# Substitutions in a minibinder against a Chloroflexota antibiotic biosynthesis monooxygenase

The surface covered by the binder ran along a helical stretch of the target, an antibiotic biosynthesis monooxygenase from Chloroflexota, and continued over neighbouring loops to a strand. It offered a mixture of charged side chains, nonpolar patches and exposed backbone.

Target sequence: MPAYGCYVKFTTQPGQRDALVEHLLSAAAFIEKAAGCELYIINTSPTEPESVWVTEVWRSQEEHDASLTIEGAQAAIKQVLPLLAGSPEKIDVLPVGGKGLSLA

The starting design was a helical minibinder of 93 residues: SLLIRILRDFRKELKREKKATDKKTAQKLIQFLMDITDDLIAEAKAHPEIKDSEVAANVAKGGKGTGGSVAALIVRIYYFARWFLNMILGRPQ

Structure prediction before any mutation:
Amino acid sequence: MPAYGCYVKFTTQPGQRDALVEHLLSAAAFIEKAAGCELYIINTSPTEPESVWVTEVWRSQEEHDASLTIEGAQAAIKQVLPLLAGSPEKIDVLPVGGKGLSLA
Amino acid sequence: SLLIRILRDFRKELKREKKATDKKTAQKLIQFLMDITDDLIAEAKAHPEIKDSEVAANVAKGGKGTGGSVAALIVRIYYFARWFLNMILGRPQ
């Protein structure tokens, strides 16, 4: 099965970038332990003060999809969505190699 | 109202998608979205002052923006639920 990657962009309400980062780092502590998670990095933008990016690599798309839970969705609606200025954006990629990537 | 119709149509879409998948985890997540949509319908009914023109404006923005109104919040949650459904189903965003 091919590796799966994505870039997720969050755009926040004015002044809410750091609050979002705090929530995403808390969520990352659980997601990093999920089966198949190879990389999960929370990034801020040097030029866009309301943008937060998540860089993800998973062993497979199936394992990424299995990490979706009702509890995570509830937390997103309660804690994340009020900080956002719209729905997240997501770009799917297929990692093929490079430093930091461990393909089986 | 426009808002209630949008939400009821989405609930029908969710019901169809729940029946169409044979993955139990997807079925549970879609049921959660149906429950959220029911809550949004109840909230919309509790706010009859919401005008169709306000709803149309929020829909035209795809739920984006900084508005704090009940209508804006309902539309934002609705678009998040659609985004999440597409992720559950493995569809492009």
């Amino acid at each position: 099965m091919p590796a799966y990657g994505c870039y997720v962009k969050f755009t926040t309400q004015p002044g809410q970038r750091d609050a979002l980062v705090e929530h995403l780092l808390s969520a990352a502590a659980f997601i990093e332990k999920a089966a198949g998670c190879e990389l999960y990095i929370i990034n801020t933008s040097p030029t866009e003060p309301e943008s937060v990016w998540v860089t993800e690599v998973w062993r497979s798309q199936e394992e990424h999809d299995a990490s979706l839970t009702i509890e995570g969705a509830q937390a997103a609606i309660k804690q994340v969505l009020p900080l956002l200025a719209g729905s997240p954006e997501k770009i799917d990629v297929l990692p093929v190699g490079g430093k930091g990537l461990s393909l089986a | 109202s426009l808002l209630i119709r949008i939400l009821r149509d989405f609930r029908k879409e969710l019901k169809r998608e729940k029946k169409a998948t044979d993955k139990k985890t997807a079925q549970k997540l879609i049921q959660f979205l149906m429950d959220i949509t029911d809550d949004l319908i109840a909230e919309a009914k509790a706010h009859p002052e919401i005008k169709d023109s306000e709803v149309a404006a929020n829909v035209a923005k795809g739920g984006k923006g900084t508005g704090g109104s009940v209508a804006a919040l309902i539309v934002r949650i609705y678009y998040f639920a659609r985004w999440f459904l597409n992720m559950i189903l493995g569809r492009p965003q």

All structures and binding outcomes described here were predicted, with no affinity measurements behind them. Each design was made from, and compared with, the best one so far, called the template. Every substitution was in the binder.

## F32H

F32, in helix 2, lay against target I70, A73, Q74 and I77. When it became histidine, computed binding went down, and the template was kept. H32 retained only Q74. The smaller, more polar ring probably covered this largely nonpolar patch less well.

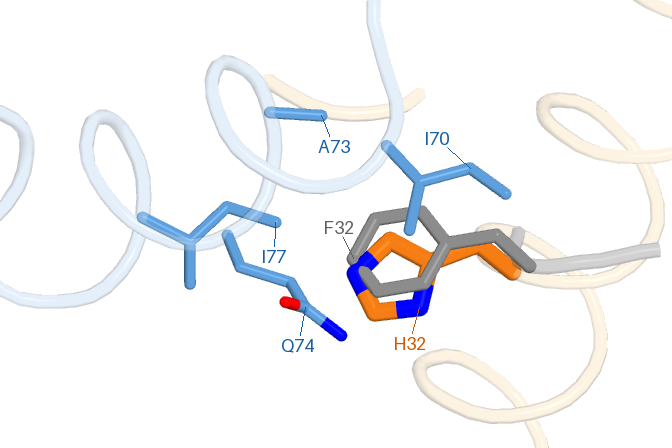
F32H beside target I70, A73, Q74 and I77, with the old side chain gray, the new one orange and target residues blue. Throughout, dashed lines are the polar contacts of just the one model drawn; the discussion ignores those that don't recur across predictions.

## K12R and N58L

Neither K12 in helix 1 nor N58 in helix 3 had a lasting contact with the target. Arginine and leucine in their places left computed binding about the same and were not adopted. The new side chains also stayed clear of the target, which likely explained the indifference.

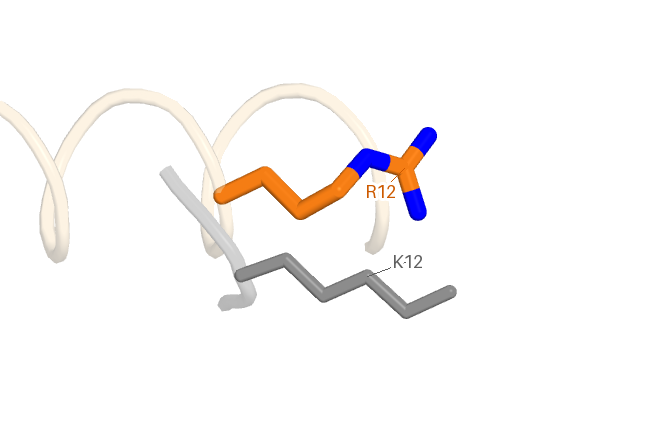
K12R, with no target residue near enough to be drawn.

## L29F and I36M

In helix 2, L29 rested on target L68, T69 and I70, and I36 on target I77. With phenylalanine and methionine there, computed binding was essentially unchanged, and the template stood. Both new residues kept their predecessors' partners, suggesting that these nonpolar exchanges found no additional surface to bury.

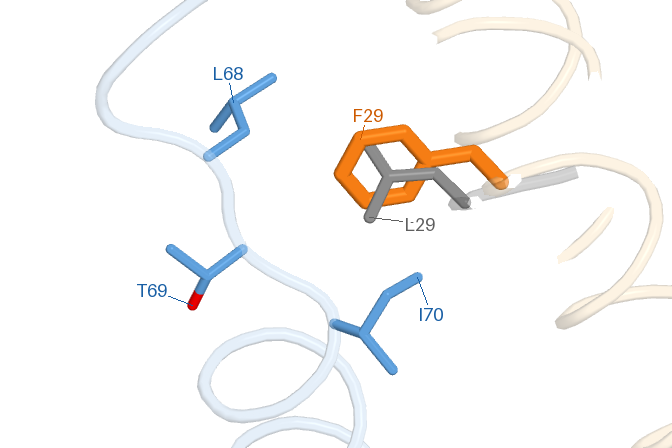
L29F with target L68, T69 and I70.

## F80L and F84H

In helix 4, F80 contacted target A76, I77 and L81, while F84 met target A73. They were changed to leucine and histidine. Computed binding went down, and the pair was discarded.

The binder took up a different pose, with L80 on target L68, T69 and I70, and H84 on I70. The phenyl rings may have helped to seat helix 4, although their separate roles were not resolved.

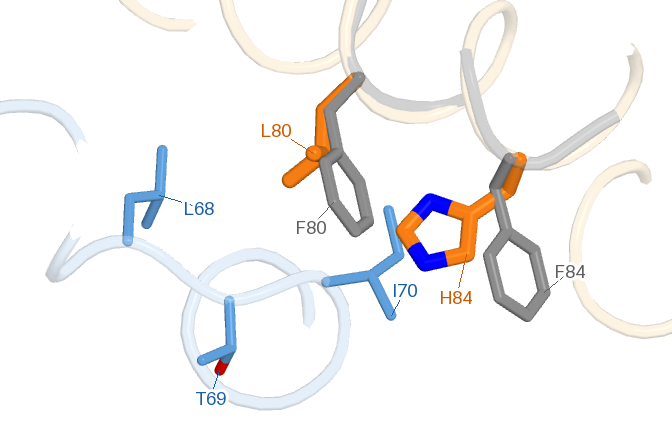
F80L and F84H near target L68, T69 and I70, with the old binder laid onto the new pose.

## Q93F

The binder's terminal residue, Q93, touched target K90. Replacing it with phenylalanine sent computed binding down, so glutamine stayed. F93 still reached K90, but binder I36 parted from target I77, and binder M87 from target H64. The ring may have disturbed the wider fit without finding a new partner.

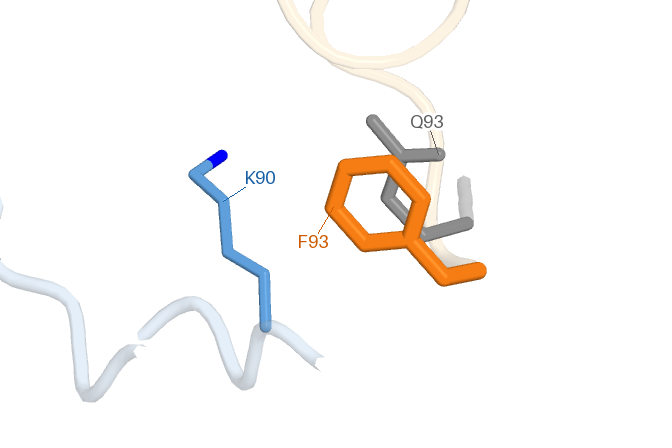
Q93F next to target K90.

## I88M

I88, in helix 4, only grazed target L68. With methionine here, computed binding went down, and the substitution was dropped. M88 made the same marginal contact, so the interface offered no clear explanation.

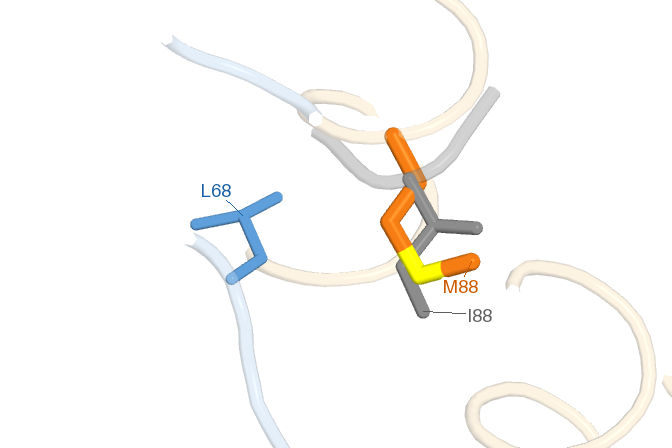
I88M and target L68.

## G63Y

G63, a loop residue at the fringe of target A85 and G86, became tyrosine. Computed binding fell, and the template kept its glycine.

Y63 reached target L81, G86 and S87, but nearby binder G65 lost its backbone hydrogen bonds to target Q13 and A85. Glycine permits backbone shapes that other residues disfavor, and accommodating the ring probably cost the loop more than the added packing returned.

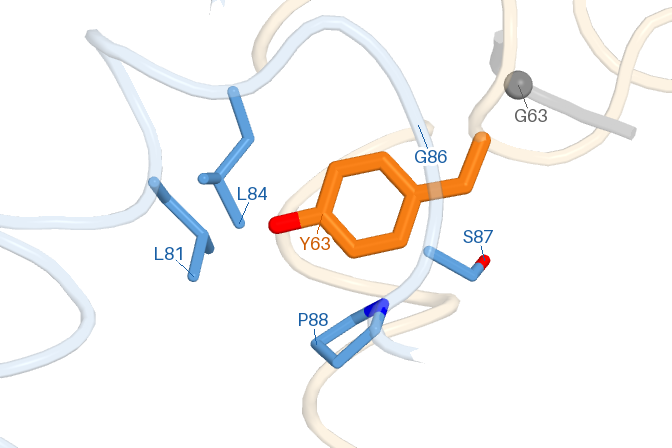
G63Y among target L81, L84, G86, S87 and P88.

## G90R

G90, in the loop after helix 4, had no persistent partner on the target. On its replacement by arginine, computed binding went up, and this design became the template.

R90 lay against target Q61 and formed a salt bridge with target D65. The long, positively charged side chain apparently recruited an acidic site beyond glycine's reach, outweighing a lost contact between binder W83 and target S87.

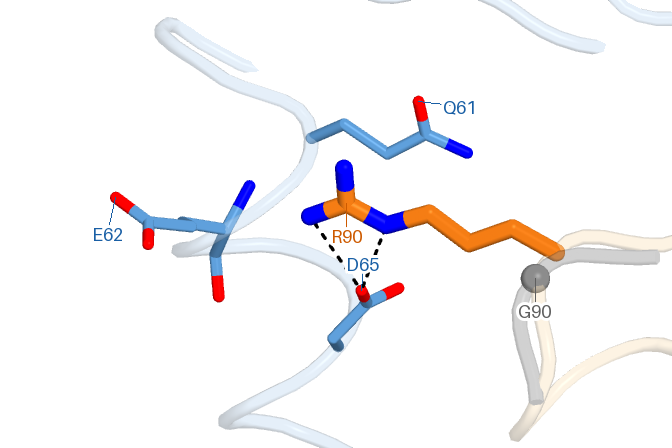
G90R with target Q61, E62 and D65.

## F32A and K64M

Alanine replaced F32, which covered target I70, A73, Q74 and I77, and methionine replaced loop residue K64, which skimmed target A85 and G86. Computed binding went down sharply, and neither was retained.

A32 touched only I70. M64 settled onto A85 and G86, while the backbone hydrogen bond between binder G65 and target A85 disappeared. Removal of the ring and disturbance of the loop could both have contributed.

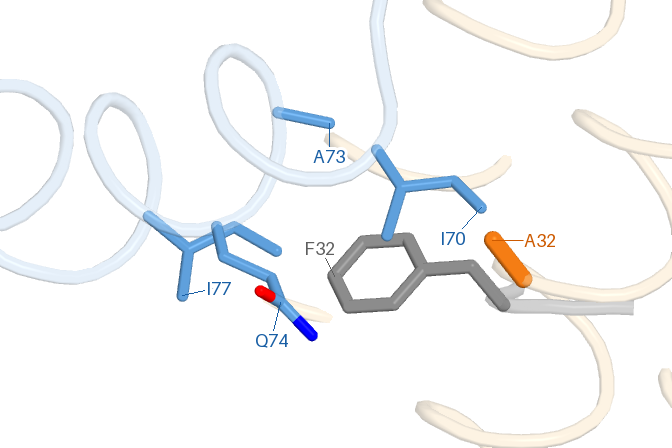
F32A opposite target I70, A73, Q74 and I77.

## F32Q

F32, on the same patch of target helix, was next changed alone to glutamine. Computed binding dropped steeply, leaving the template as it was. Q32 held only target I70, and binder F80 and M87 lost target A76 and H64, respectively. A flexible polar amide seemed a poor substitute for a broad hydrophobic face.

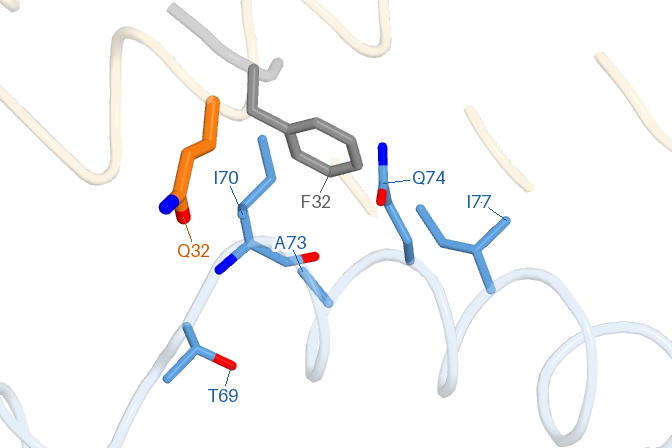
F32Q with target T69, I70, A73, Q74 and I77.

## K23R and L29Q

Loop residue K23 made only glancing contact with target E62, and L29 sat on target L68, T69 and I70. They became arginine and glutamine. Computed binding went up, and both joined G90R in the template.

R23 formed salt bridges with target E62 and D65. Q29 kept T69 and hydrogen-bonded to the backbone of D65. Contacts along helix 2 also changed: binder T25 gained target A66, binder K28 gained T69, and binder F32 exchanged target I70 and A73 for K78. Better polar pairing around the acidic site was a plausible cause, but neither substitution was tested alone.

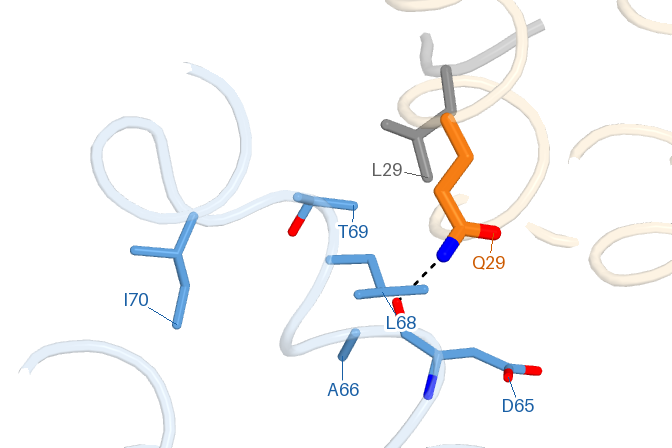
L29Q beside target D65, A66, L68, T69 and I70.

## K64F

K64, still just brushing target A85 and G86, was replaced by phenylalanine. Computed binding went down, and lysine was kept.

F64 spread over target L84, A85, G86 and S87, but the pose shifted. Binder T25 left target A66, and binder K28 and Q29 no longer rested on target T69. Although other contacts formed, the gain at the loop probably came at the expense of the seating of helix 2.

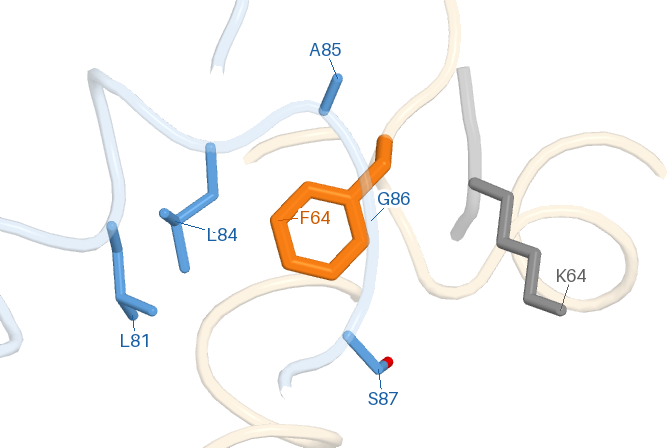
K64F near target L81, L84, A85, G86 and S87.

## R23P and R76H

R23 paired with target E62 and D65, while R76, in helix 4, touched target A85 and hydrogen-bonded to the backbone of target L84. With proline and histidine in their places, computed binding went down by a large margin, and both arginines stayed.

P23 had no stable target contact. H76 hydrogen-bonded to the backbone of target L81 and L84 and lay against L84 and G86. The missing salt bridges were therefore the likelier cause, though proline's rigidity or the histidine could also have mattered.

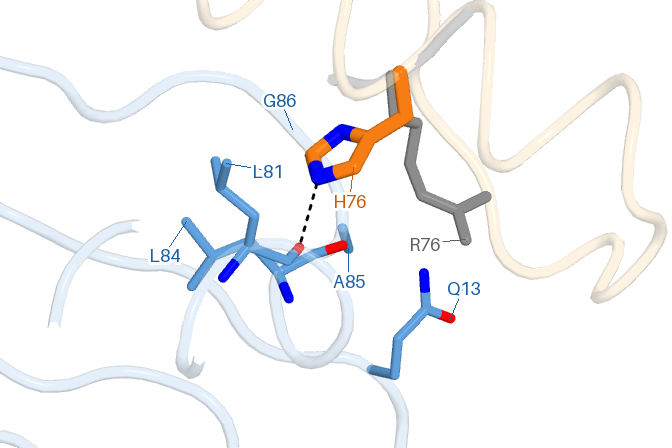
R76H with target Q13, L81, L84, A85 and G86.

## F32L

In this template F32 lay on target Q74, I77 and K78. Substituting leucine brought computed binding far down, and the design was set aside.

L32 touched target I70 and Q74, and binder T25, K28 and Q29 lost their packing against target A66 and T69. Taken with histidine, alanine and glutamine, this suggested that neither a ring nor hydrophobicity sufficed alone, and that the site suited phenylalanine's combination of size, flatness and nonpolarity.

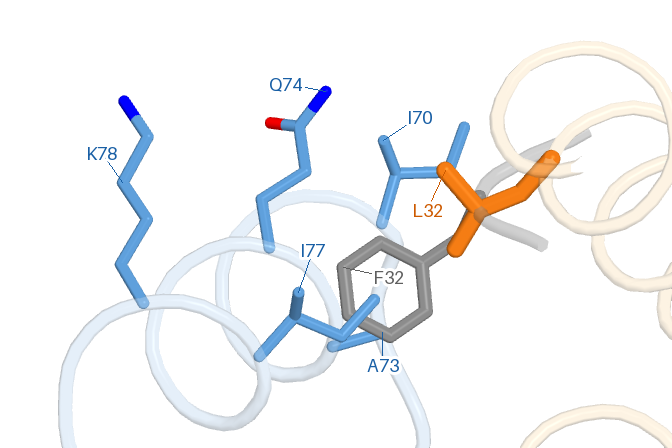
F32L facing target I70, A73, Q74, I77 and K78.

## K28Y

K28, in helix 2, leaned on target T69. Computed binding held roughly level when it became tyrosine, and the template was unchanged. Y28 kept T69 and added target Q74, and binder D39 gained a salt bridge with target K78. Why these additions brought no benefit was not evident from the contacts.

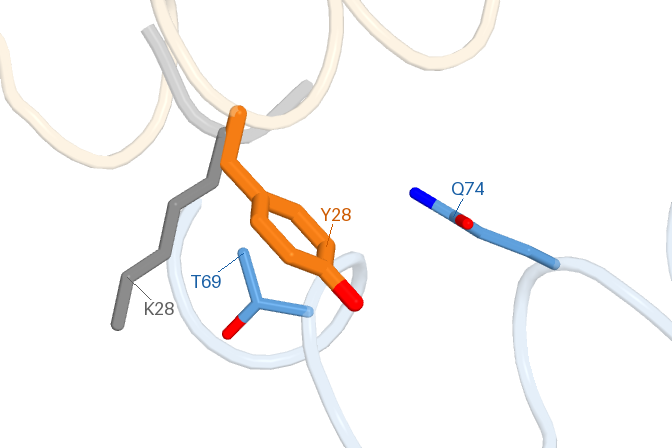
K28Y with target T69 and Q74.

## T25I

T25, also in helix 2, hydrogen-bonded to target E62 and touched target A66. Isoleucine left computed binding about where it was and was not carried forward. I25 nestled against target D65, A66 and T69, so broader packing may have offset the lost hydrogen bond.

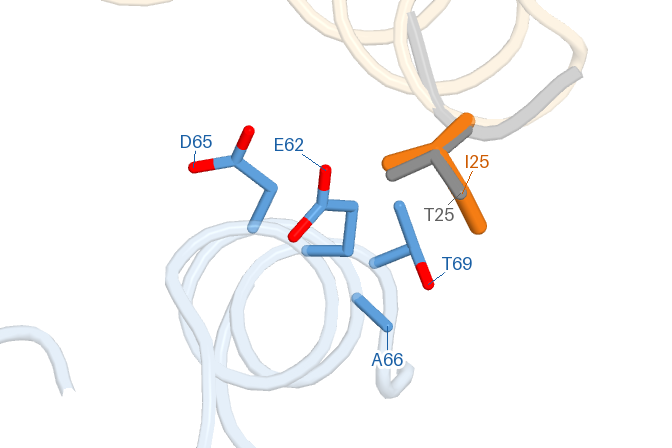
T25I among target E62, D65, A66 and T69.

## T25L and G65I

Leucine replaced T25, the partner of target E62 and A66. Isoleucine replaced loop residue G65, whose backbone hydrogen-bonded to target Q13 and A85. Computed binding went down, and the pair was rejected.

L25 contacted the same residues as I25 had, and I65 preserved the backbone bonds, but binder K28 lost target T69. The tolerance of T25I hinted that a branched residue strained the loop at position 65, although leucine's different shape at 25 could not be excluded.

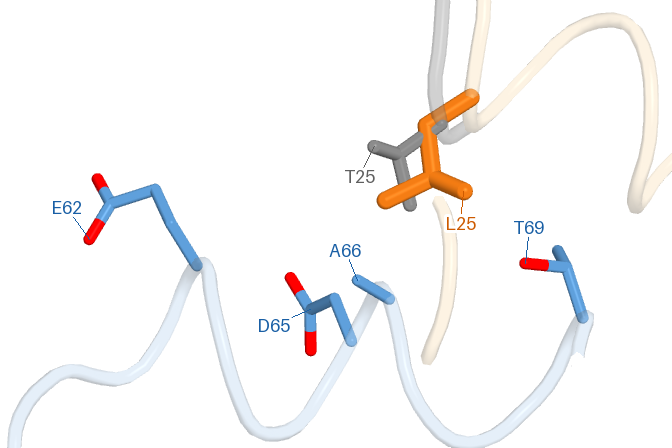
T25L beside target E62, D65, A66 and T69.

## The design carrying K23R, L29Q and G90R

The best design overall combined K23R, L29Q and G90R. Its computed binding was far above that of the starting design, and its interface was predicted with confidence.

Final sequence: SLLIRILRDFRKELKREKKATDRKTAQKQIQFLMDITDDLIAEAKAHPEIKDSEVAANVAKGGKGTGGSVAALIVRIYYFARWFLNMILRRPQ

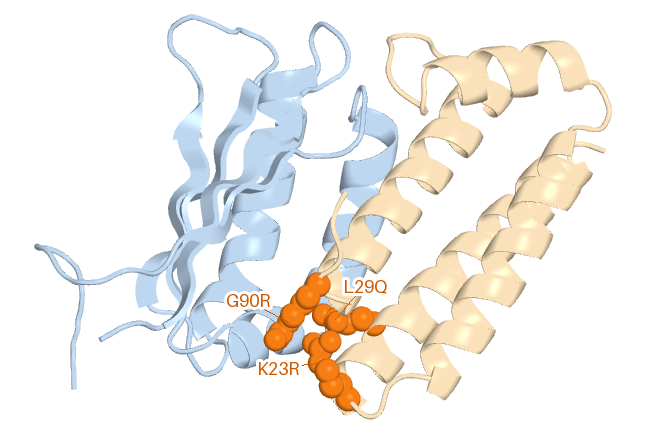
The whole final complex, with the target pale blue, the binder pale orange and the side chains that differ from the start as orange spheres.

## What the target wanted from a binder

At the acidic site formed by target E62 and D65, the predictions favored long, positively charged side chains. Arginines at binder positions 23 and 90 each bridged to these residues in the final model, while binder Q29 hydrogen-bonded to the backbone of D65. Only the benefit of R90 was shown in isolation.

Across the more nonpolar surface, the predictions favored keeping large aromatic residues. Binder F32, on target Q74, I77 and K78, was the clearest case, since every design that replaced it lowered computed binding. In helix 4, F80 covered target I77, L81, L84 and P88, and F84 covered target L68 and I77. Binder W83, never varied, lay on target S87, P88 and K90 and hydrogen-bonded to the backbone of P88.

Against target Q13 and A85, the models favored backbone hydrogen bonds from a glycine-rich binder loop. The changes to avoid were bulky hydrophobic residues at binder positions 63 to 65, smaller or more polar replacements for the interface phenylalanines, I88M, Q93F and, probably, removal of R23. Binder positions 25 and 28 tolerated isoleucine and tyrosine without profit, so extra contacts alone did not ensure stronger predicted binding.